The target is a DUF4375 domain-containing protein from Clostridiaceae.

Target sequence: MEKETCNIICIEKDQERNAIIELTENEDTVTIKFSVGELVLTKEGDNYFETLIKLREELEKMDIKLLCKGCCKNVYPSGMLLNMGAGRNAYTLIYGEQAKRNSLVDIFDTCLLDEYATIQEQSEYFENWILSLRR

Starting binder sequence: DPFFNFDFFLEDHLFYLEDNGFTEEELEAFKKFAIEEYKKSKDVKKFRDKMYSVVRELIKEKQELLSQ

Co-folded model of the target and the binder:
């Protein structure tokens, strides 16, 4: 069992708050424990990105924006990153450009509010990026 | 699936294999294999699942050789 703690800024009611993110990785599951003030949410899943989606579903209902790379509009994992890894890394994607090795980021690295997107917006960007490669 | 892109899928696999110590010759062999498997495939989902499984076996075999 491996544990890791990250400090990530979230935005709630236009205020910056420091969220504590605890990451636990077992043989075939990962756990994300999100804490800000008295609010604690814990989600489990097969990889970090999809588990982060489960957390974001709750956070979006509460209008809380978690400012990490995994919540950025143009950041999305590949099938290999989800299937062979723990879903910890994802590509930064630019329309019309193929994914690059040096565009990989850790989904729990911090991001700017201007980069934040909802789950839906992020998914739509990825789909449009795929289509942009075809011409 | 309108959102499947073979070139992205292939590059993603090659990046991963290269990071795991596969040589240029091994990467080229995998590329040729993947192209032929894609040409034969009638179901993109089954193709993807097969390729993930192949990579798992290749990594396992590579790790066993390095531990000798």
């Amino acid at each position: 069992m491996e544990k890791e703690t990250c400090n990530i800024i979230c935005i709630e009611k236009d205020q910056e708050r420091n969220a504590i993110i605890e990451l636990t990785e077992n043989e075939d599951t990962v756990t994300i424990k999100f804490s800000v003030g008295e609010l604690v949410l814990t989600k489990e899943g097969d990889n970090y990105f999809e588990t982060l989606i489960k957390l974001r579903e709750e956070l979006e209902k509460m209008d809380i924006k978690l400012l990490c790379k995994g919540c950025c509009k143009n950041v999305y994992p590949s099938g290999m990153l989800l299937n062979m890894g723990a879903g910890r890394n994802a590509y930064t994607l630019i329309y019309g450009e193929q994914a690059k090795r040096n565009s990989l980021v850790d989904i729990f690295d911090t991001c700017l509010l201007d980069e934040y997107a909802t789950i839906q917006e992020q998914s739509e960007y990825f789909e449009n990026w795929i289509l942009s490669l075809r011409r | 699936d309108p959102f499947f892109n073979f070139d992205f899928f292939l590059e993603d696999h090659l990046f991963y294999l290269e990071d795991n110590g596969f040589t240029e010759e091994e990467l080229e062999a995998f590329k040729k294999f993947a192209i032929e498997e894609y040409k034969k495939s009638k179901d993109v989902k089954k193709f993807r699942d097969k390729m993930y499984s192949v990579v798992r076996e290749l990594i396992k075999e590579k790790q066993e050789l390095l531990s000798q």

All structures and outcomes here are computed predictions, not experimental measurements.

Problem: The first mutant changes the binder's aspartate 19 to tryptophan. Asp19, in the first helix, forms a salt bridge with the target's Arg101. Does the edit compromise recognition of the target?

Solution: Yes, predicted recognition is compromised, and the starting design stays. Trp19 finds no lasting partner. The binder's Phe8 gains contact with target Ile130, but its Phe15 loses contact with target Lys100 and a backbone hydrogen bond to Arg101. Removing the negative charge probably loosens the hold on this arginine.

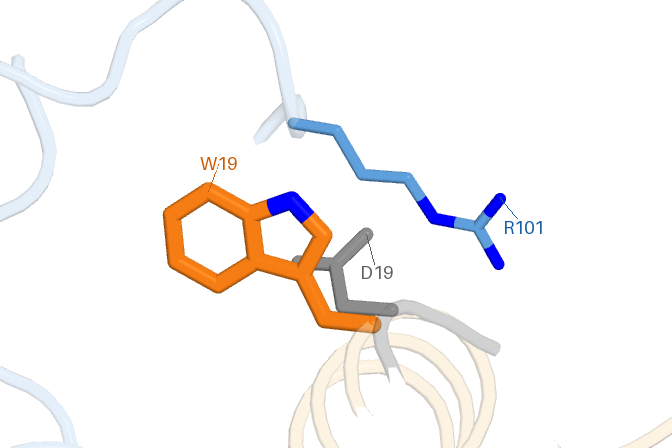
Aspartate 19 to tryptophan beside target Arg101, with the old side chain gray, the new one orange and target residues blue. In every panel, a dashed line is a polar contact in that particular model; the discussion ignores those that don't recur across predictions.

Problem: The binder's Phe15, in the first helix, rests against the target's Tyr91, Lys100 and Arg101, and its backbone hydrogen-bonds to Arg101. How would you characterise the impact of changing phenylalanine 15 to tryptophan on the bound state?

Solution: The modelled bound state is destabilised, so the edit is dropped. Trp15 keeps those neighbours and reaches target Ala99, but the backbone hydrogen bond disappears. The double ring may be too broad to fit without shifting the backbone.

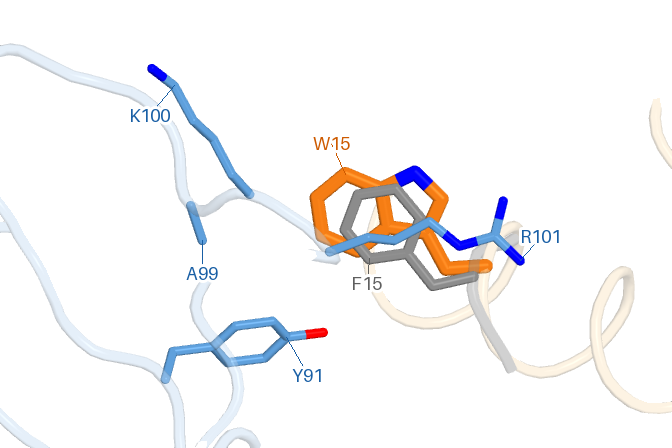
Phenylalanine 15 to tryptophan, with target Tyr91, Ala99, Lys100 and Arg101.

Problem: In the binder's third helix, Val55 touches the target's Met80 and Met84. Is the binder improved by changing valine 55 to glutamate?

Solution: It appears not; predicted binding worsens, and valine stays. Glu55 touches only Met80, and the binder's Phe15 loses contact with target Tyr91 and Lys100. A carboxylate is costly to shield from water, and methionines offer no opposite charge in return, which probably explains the decline.

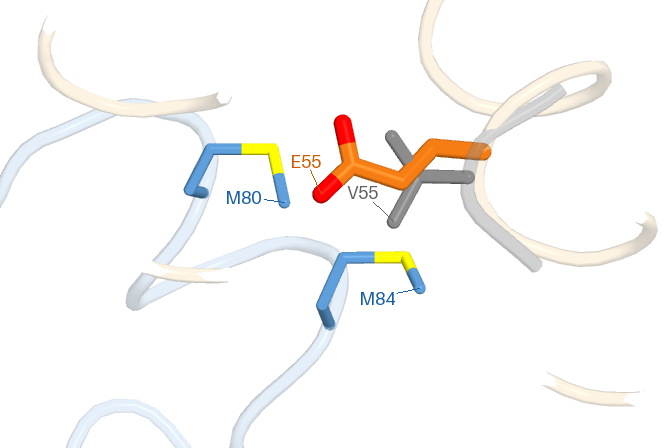
Valine 55 to glutamate, with target Met80 and Met84.

Problem: Asp12, in the binder's first helix, hydrogen-bonds to the target's Ser78, Tyr91 and the backbone of Met80, and nestles against Ser78 and Met80. Does changing aspartate 12 to glutamate compromise recognition?

Solution: No, predicted recognition is essentially unaffected, and the edit is not kept. Glu12 still bonds to Ser78 and Tyr91 and touches Met80, though it loses the bond to the Met80 backbone. Elsewhere, the binder's Arg56 gains a hydrogen bond to target Asn83, while Asn5, Phe8 and Phe15 of the binder each give up some contact. Either acid seems able to serve the target's hydroxyl groups.

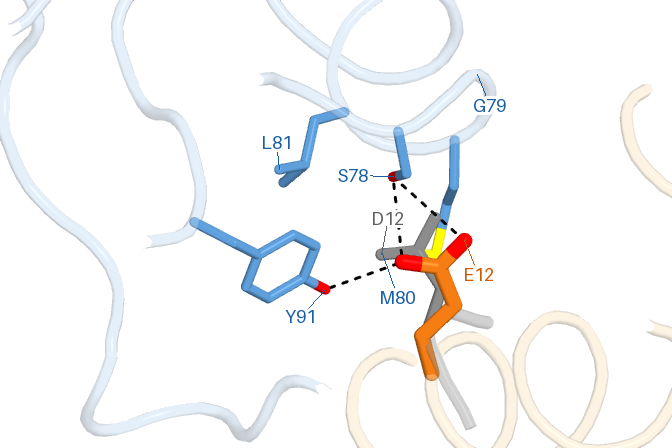
Aspartate 12 to glutamate, with target Ser78, Gly79, Met80, Leu81 and Tyr91.

Problem: The binder's Tyr52, in the third helix, lies across the target's Gly79, Met80 and Asn83. What does changing tyrosine 52 to threonine do to the bound state?

Solution: The bound state is predicted to be destabilised, so tyrosine stays. Thr52 only grazes Asn83, and the binder's Val55 loses touch with target Met84. Threonine is probably too short to cover the stretch of target helix that the ring spans.

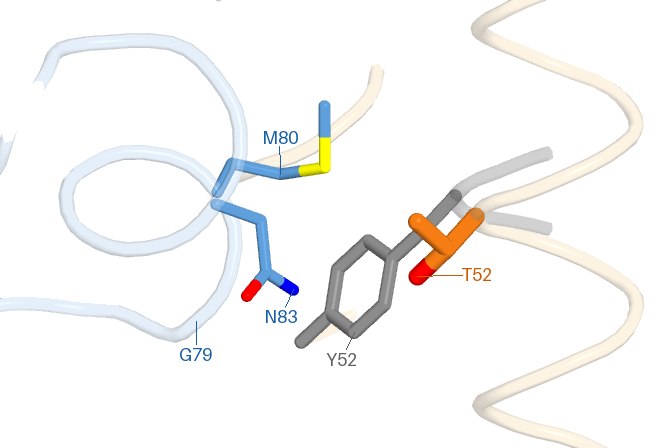
Tyrosine 52 to threonine, with target Gly79, Met80 and Asn83.

Problem: Another mutant at this position changes tyrosine 52 to glycine, again replacing the ring that covers target Gly79, Met80 and Asn83. Is the binder improved?

Solution: It appears not; predicted binding worsens sharply, and the edit is discarded. The mutant cannot be placed reliably on the target, so its contacts are unknown. Glycine removes even the little coverage threonine offers, and its flexibility may also weaken the binder's helix.

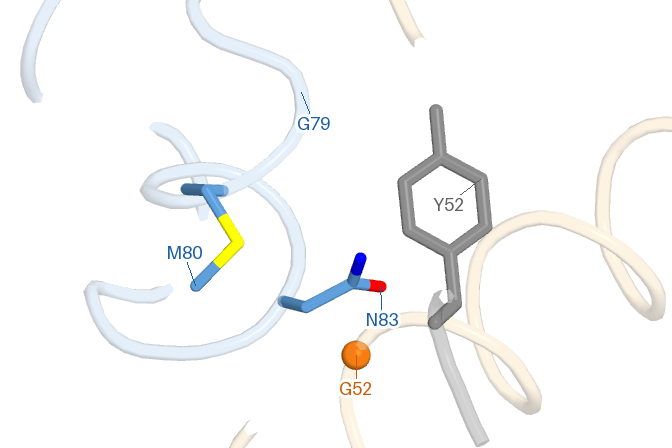
Tyrosine 52 to glycine, with target Gly79, Met80 and Asn83.

Problem: Phe8, in the binder's first helix, sits among the target's Ser78, Tyr91, Gln98, Ala99, Phe126 and Trp129. Does changing phenylalanine 8 to leucine compromise recognition?

Solution: Yes, predicted recognition is severely compromised, and phenylalanine stays. No trustworthy bound arrangement emerges. Leucine is hydrophobic too, so that property alone seems insufficient. This pocket, lined partly with aromatic residues, probably needs the size and flat face of a ring.

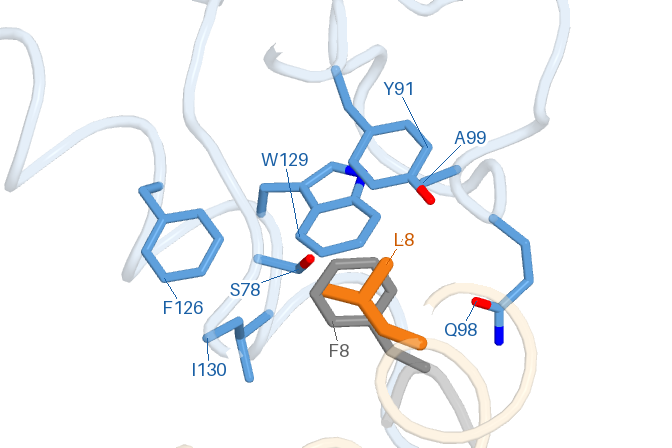
Phenylalanine 8 to leucine, with target residues including Tyr91, Trp129 and Ile130.

Problem: Pro2, in the binder's opening loop, hydrogen-bonds through its backbone to the target's Arg134. How would you characterise the impact of changing proline 2 to tryptophan on the bound state?

Solution: The computed bound state is destabilised, and the edit is dropped. Trp2 leans on target Glu127, and the binder's Phe3 gains contact with target Ile130. However, the bond from position 2 to Arg134 is gone, as is the backbone bond from the binder's Phe15 to target Arg101. Proline's rigidity may help present the loop backbone to Arg134.

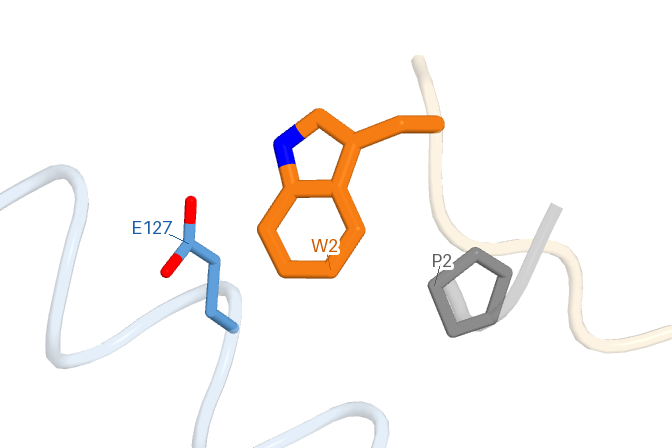
Proline 2 to tryptophan near target Glu127, with the old binder laid onto the new pose.

Problem: The next mutant changes the binder's phenylalanine 8 to tyrosine, in the pocket formed by target Ser78, Tyr91, Gln98, Ala99, Phe126 and Trp129. Is the binder improved?

Solution: It appears not; predicted binding hardly changes, so Phe8 stays. Tyr8 keeps Ser78, Phe126 and Trp129 and picks up Ile130, but leaves Tyr91, Gln98 and Ala99. The binder's Asp12 trades its hydrogen bond to target Tyr91 for one to the Gly79 backbone, and its Phe15 loses target Lys100. Set beside leucine, this suggests that the ring matters most and that a hydroxyl can be accommodated.

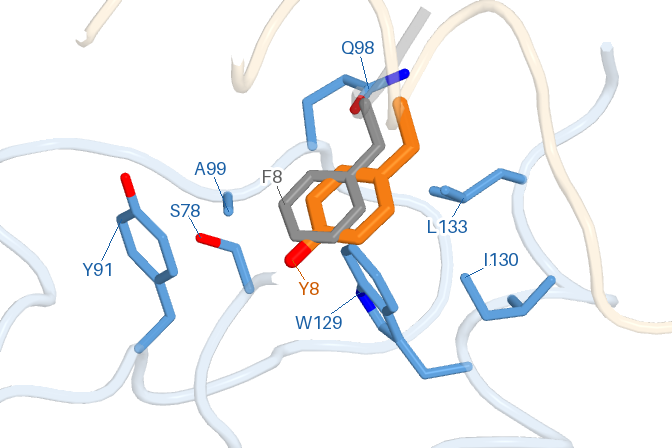
Phenylalanine 8 to tyrosine, with target residues including Ser78, Tyr91, Trp129 and Ile130.

Problem: In the binder's opening loop, Phe3 lies against Glu127 and Leu131 on a target helix. Does changing phenylalanine 3 to tyrosine compromise recognition?

Solution: No, modelled recognition is about the same, and the edit is not adopted. Tyr3 touches the same residues. The ring probably does the work, with the hydroxyl adding little.

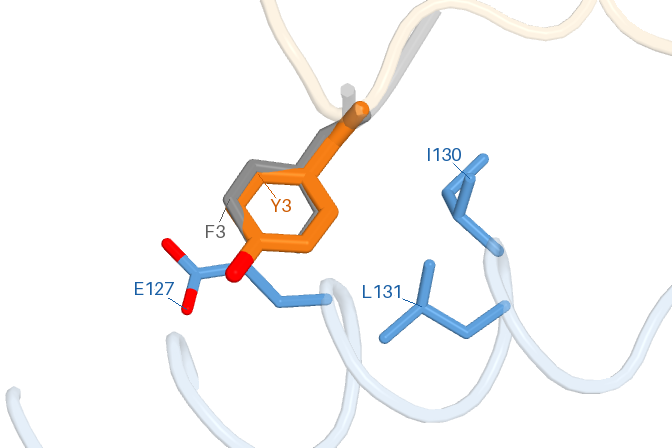
Phenylalanine 3 to tyrosine, with target Glu127, Ile130 and Leu131.

Problem: The binder's Met51, in the third helix, has no lasting contact with the target. What does changing methionine 51 to isoleucine do to the bound state?

Solution: The bound state is predicted to be stabilised, and this mutant becomes the best design so far. Ile51 also stays clear of the target. The binder's Arg56 gains a hydrogen bond to target Asn83. Its Asp12 settles against target Tyr91, while losing close packing with Ser78 and the bond to the Met80 backbone. These shifts do not clearly explain the gain. The stiffer, branched side chain may act indirectly, through the binder's own packing.

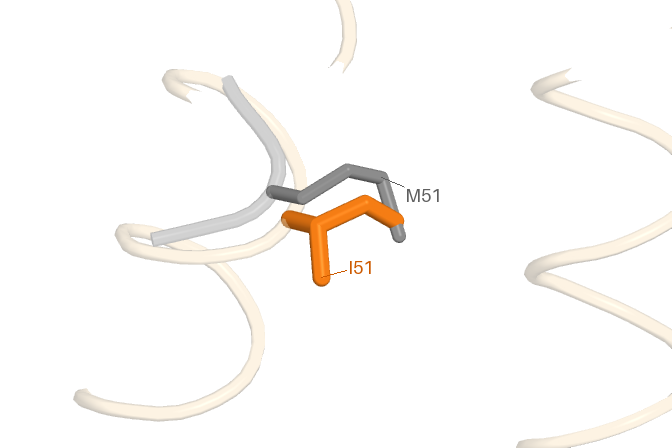
Methionine 51 to isoleucine, with no target residue close enough to be drawn.

Problem: With Ile51 in place, the next mutant changes glutamate 11 to leucine. Glu11, in the binder's first helix, has no steady partner on the target. Is the binder improved?

Solution: It appears so; predicted binding strengthens, and the best design so far now carries both Ile51 and Leu11. The leucine rests against target Gln98, which the binder's Phe8 also touches. It probably extends the nonpolar surface around that ring by covering the carbon portion of the glutamine side chain. Leucine is also well suited to a helix.

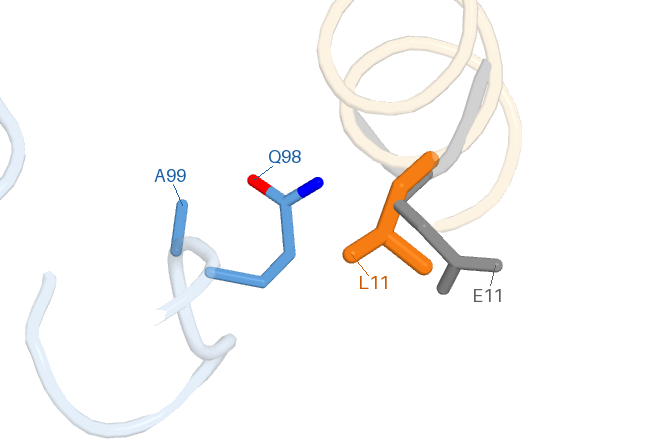
Glutamate 11 to leucine, with target Gln98 and Ala99.

Problem: In the best design so far, Tyr16 of the first helix touches the target's Met80 and Met84 and hydrogen-bonds to the Met84 backbone. Does changing tyrosine 16 to tryptophan compromise recognition?

Solution: Yes, predicted recognition is compromised, so tyrosine stays. Trp16 keeps both methionines and reaches target Leu81 and Gly85, but the hydrogen bond is lost. So is a bond from the binder's Arg56 to target Asn83. Wider contact apparently does not make up for tyrosine's fit and well-placed hydroxyl.

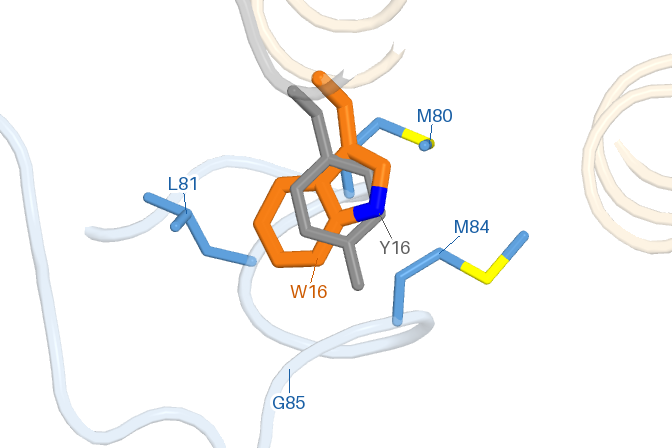
Tyrosine 16 to tryptophan, with target Met80, Leu81, Met84 and Gly85.

Problem: Glu18, in the binder's first helix, forms a salt bridge with the target's Arg101. How would you characterise the impact of changing glutamate 18 to aspartate on the bound state?

Solution: The modelled bound state is essentially unaltered, and glutamate stays. Asp18 keeps the salt bridge and also lies close against the arginine. Charge seems to matter more than length here, perhaps because arginine is flexible enough to meet either acid.

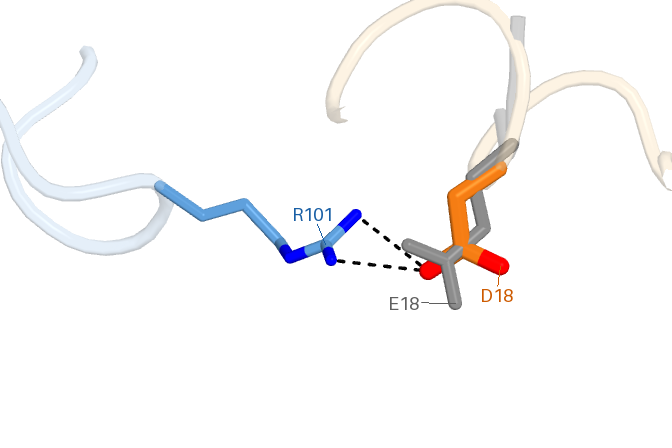
Glutamate 18 to aspartate, with target Arg101.

Problem: Consider changing the binder's tyrosine 16 to lysine, replacing the residue that covers target Met80 and Met84 and bonds to the Met84 backbone. Is the binder improved?

Solution: It appears not; predicted binding becomes far worse, and the edit is rejected. The mutant has no dependable bound position. Lysine would bring a charge to a nonpolar patch and remove the ring that tryptophan at least preserves, which may explain the larger loss.

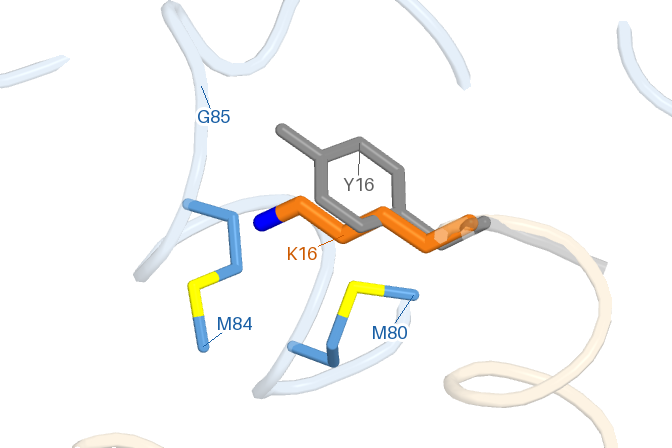
Tyrosine 16 to lysine, laid onto the earlier design's pose, with target Met80, Met84 and Gly85.

Problem: The binder's Phe15 still touches target Tyr91, Lys100 and Arg101, with its backbone bonded to Arg101. Does changing phenylalanine 15 to tyrosine compromise recognition?

Solution: No, computed recognition is about the same, and the edit is not kept. Tyr15 preserves all these contacts and adds a hydrogen bond to the backbone of target Ala99. That bond may merely replace one with water. Unlike tryptophan, tyrosine keeps the backbone bond to Arg101, suggesting that a single ring fits this site better.

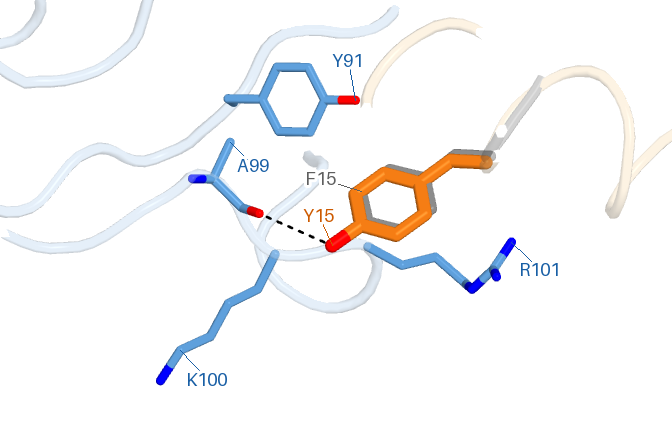
Phenylalanine 15 to tyrosine, with target Tyr91, Ala99, Lys100 and Arg101.

Problem: The binder's Phe8 remains surrounded by target Ser78, Tyr91, Gln98, Ala99, Phe126 and Trp129. What does changing phenylalanine 8 to glutamine do to the bound state?

Solution: The bound state is predicted to be greatly destabilised, so phenylalanine stays. Gln8 touches Gln98, Ala99 and Trp129, bonds through its own backbone to Gln98, and bonds to the Ala99 backbone. It loses Ser78, Tyr91 and Phe126, and the binder's Phe15 also leaves Tyr91. As with leucine, the missing ring is the likely cause, and new hydrogen bonds do not compensate.

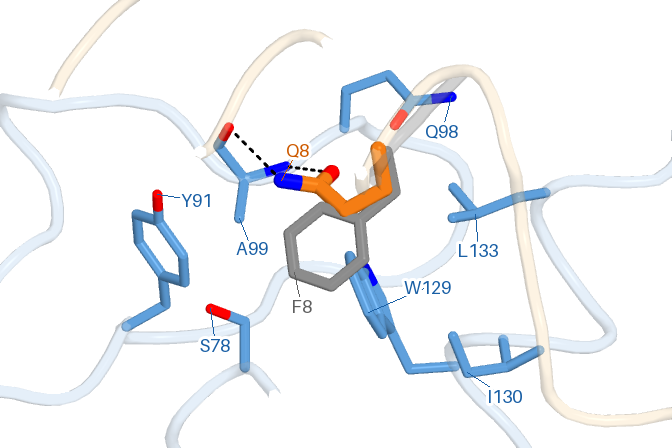
Phenylalanine 8 to glutamine, with target residues including Tyr91, Gln98, Ala99 and Trp129.

The best design overall carries methionine 51 to isoleucine and glutamate 11 to leucine. It is predicted to bind far better than the starting design, with a confidently modelled interface.

Final binder sequence: DPFFNFDFFLLDHLFYLEDNGFTEEELEAFKKFAIEEYKKSKDVKKFRDKIYSVVRELIKEKQELLSQ

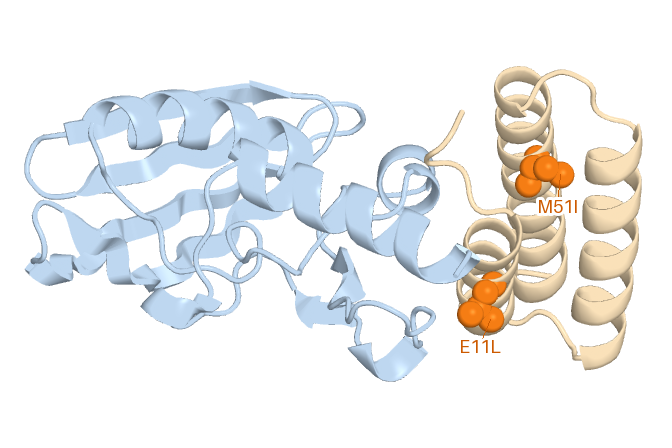
The whole final complex, with the target pale blue, the binder pale orange and the side chains that differ from the start as orange spheres.

Against this target, the predictions favor aromatic rings at binder positions 8, 15, 16 and 52. Phenylalanine or tyrosine suits position 8, in the pocket by target Phe126 and Trp129, and position 15, beside target Tyr91 and Arg101. At positions 16 and 52, tyrosine fares best of the residues tried, joining the binder's Val55 to cover the target's Met80 and Met84.

Around these rings, the predictions favor an acid at binder position 12 for target Ser78 and Tyr91, and acids at 18 and 19 for target Arg101. In the binder's loop, they favor keeping Pro2, whose backbone meets target Arg134, and a ring at position 3. Leucine at 11 helps at the edge of the interface, and isoleucine at 51 helps without touching the target.

The predictions argue against removing the rings at 8, 16 or 52, and against placing charges on the target's methionine patch. They also disfavor tryptophan at 2, 15, 16 or 19, where each time the added bulk comes with the loss of a hydrogen bond or salt bridge.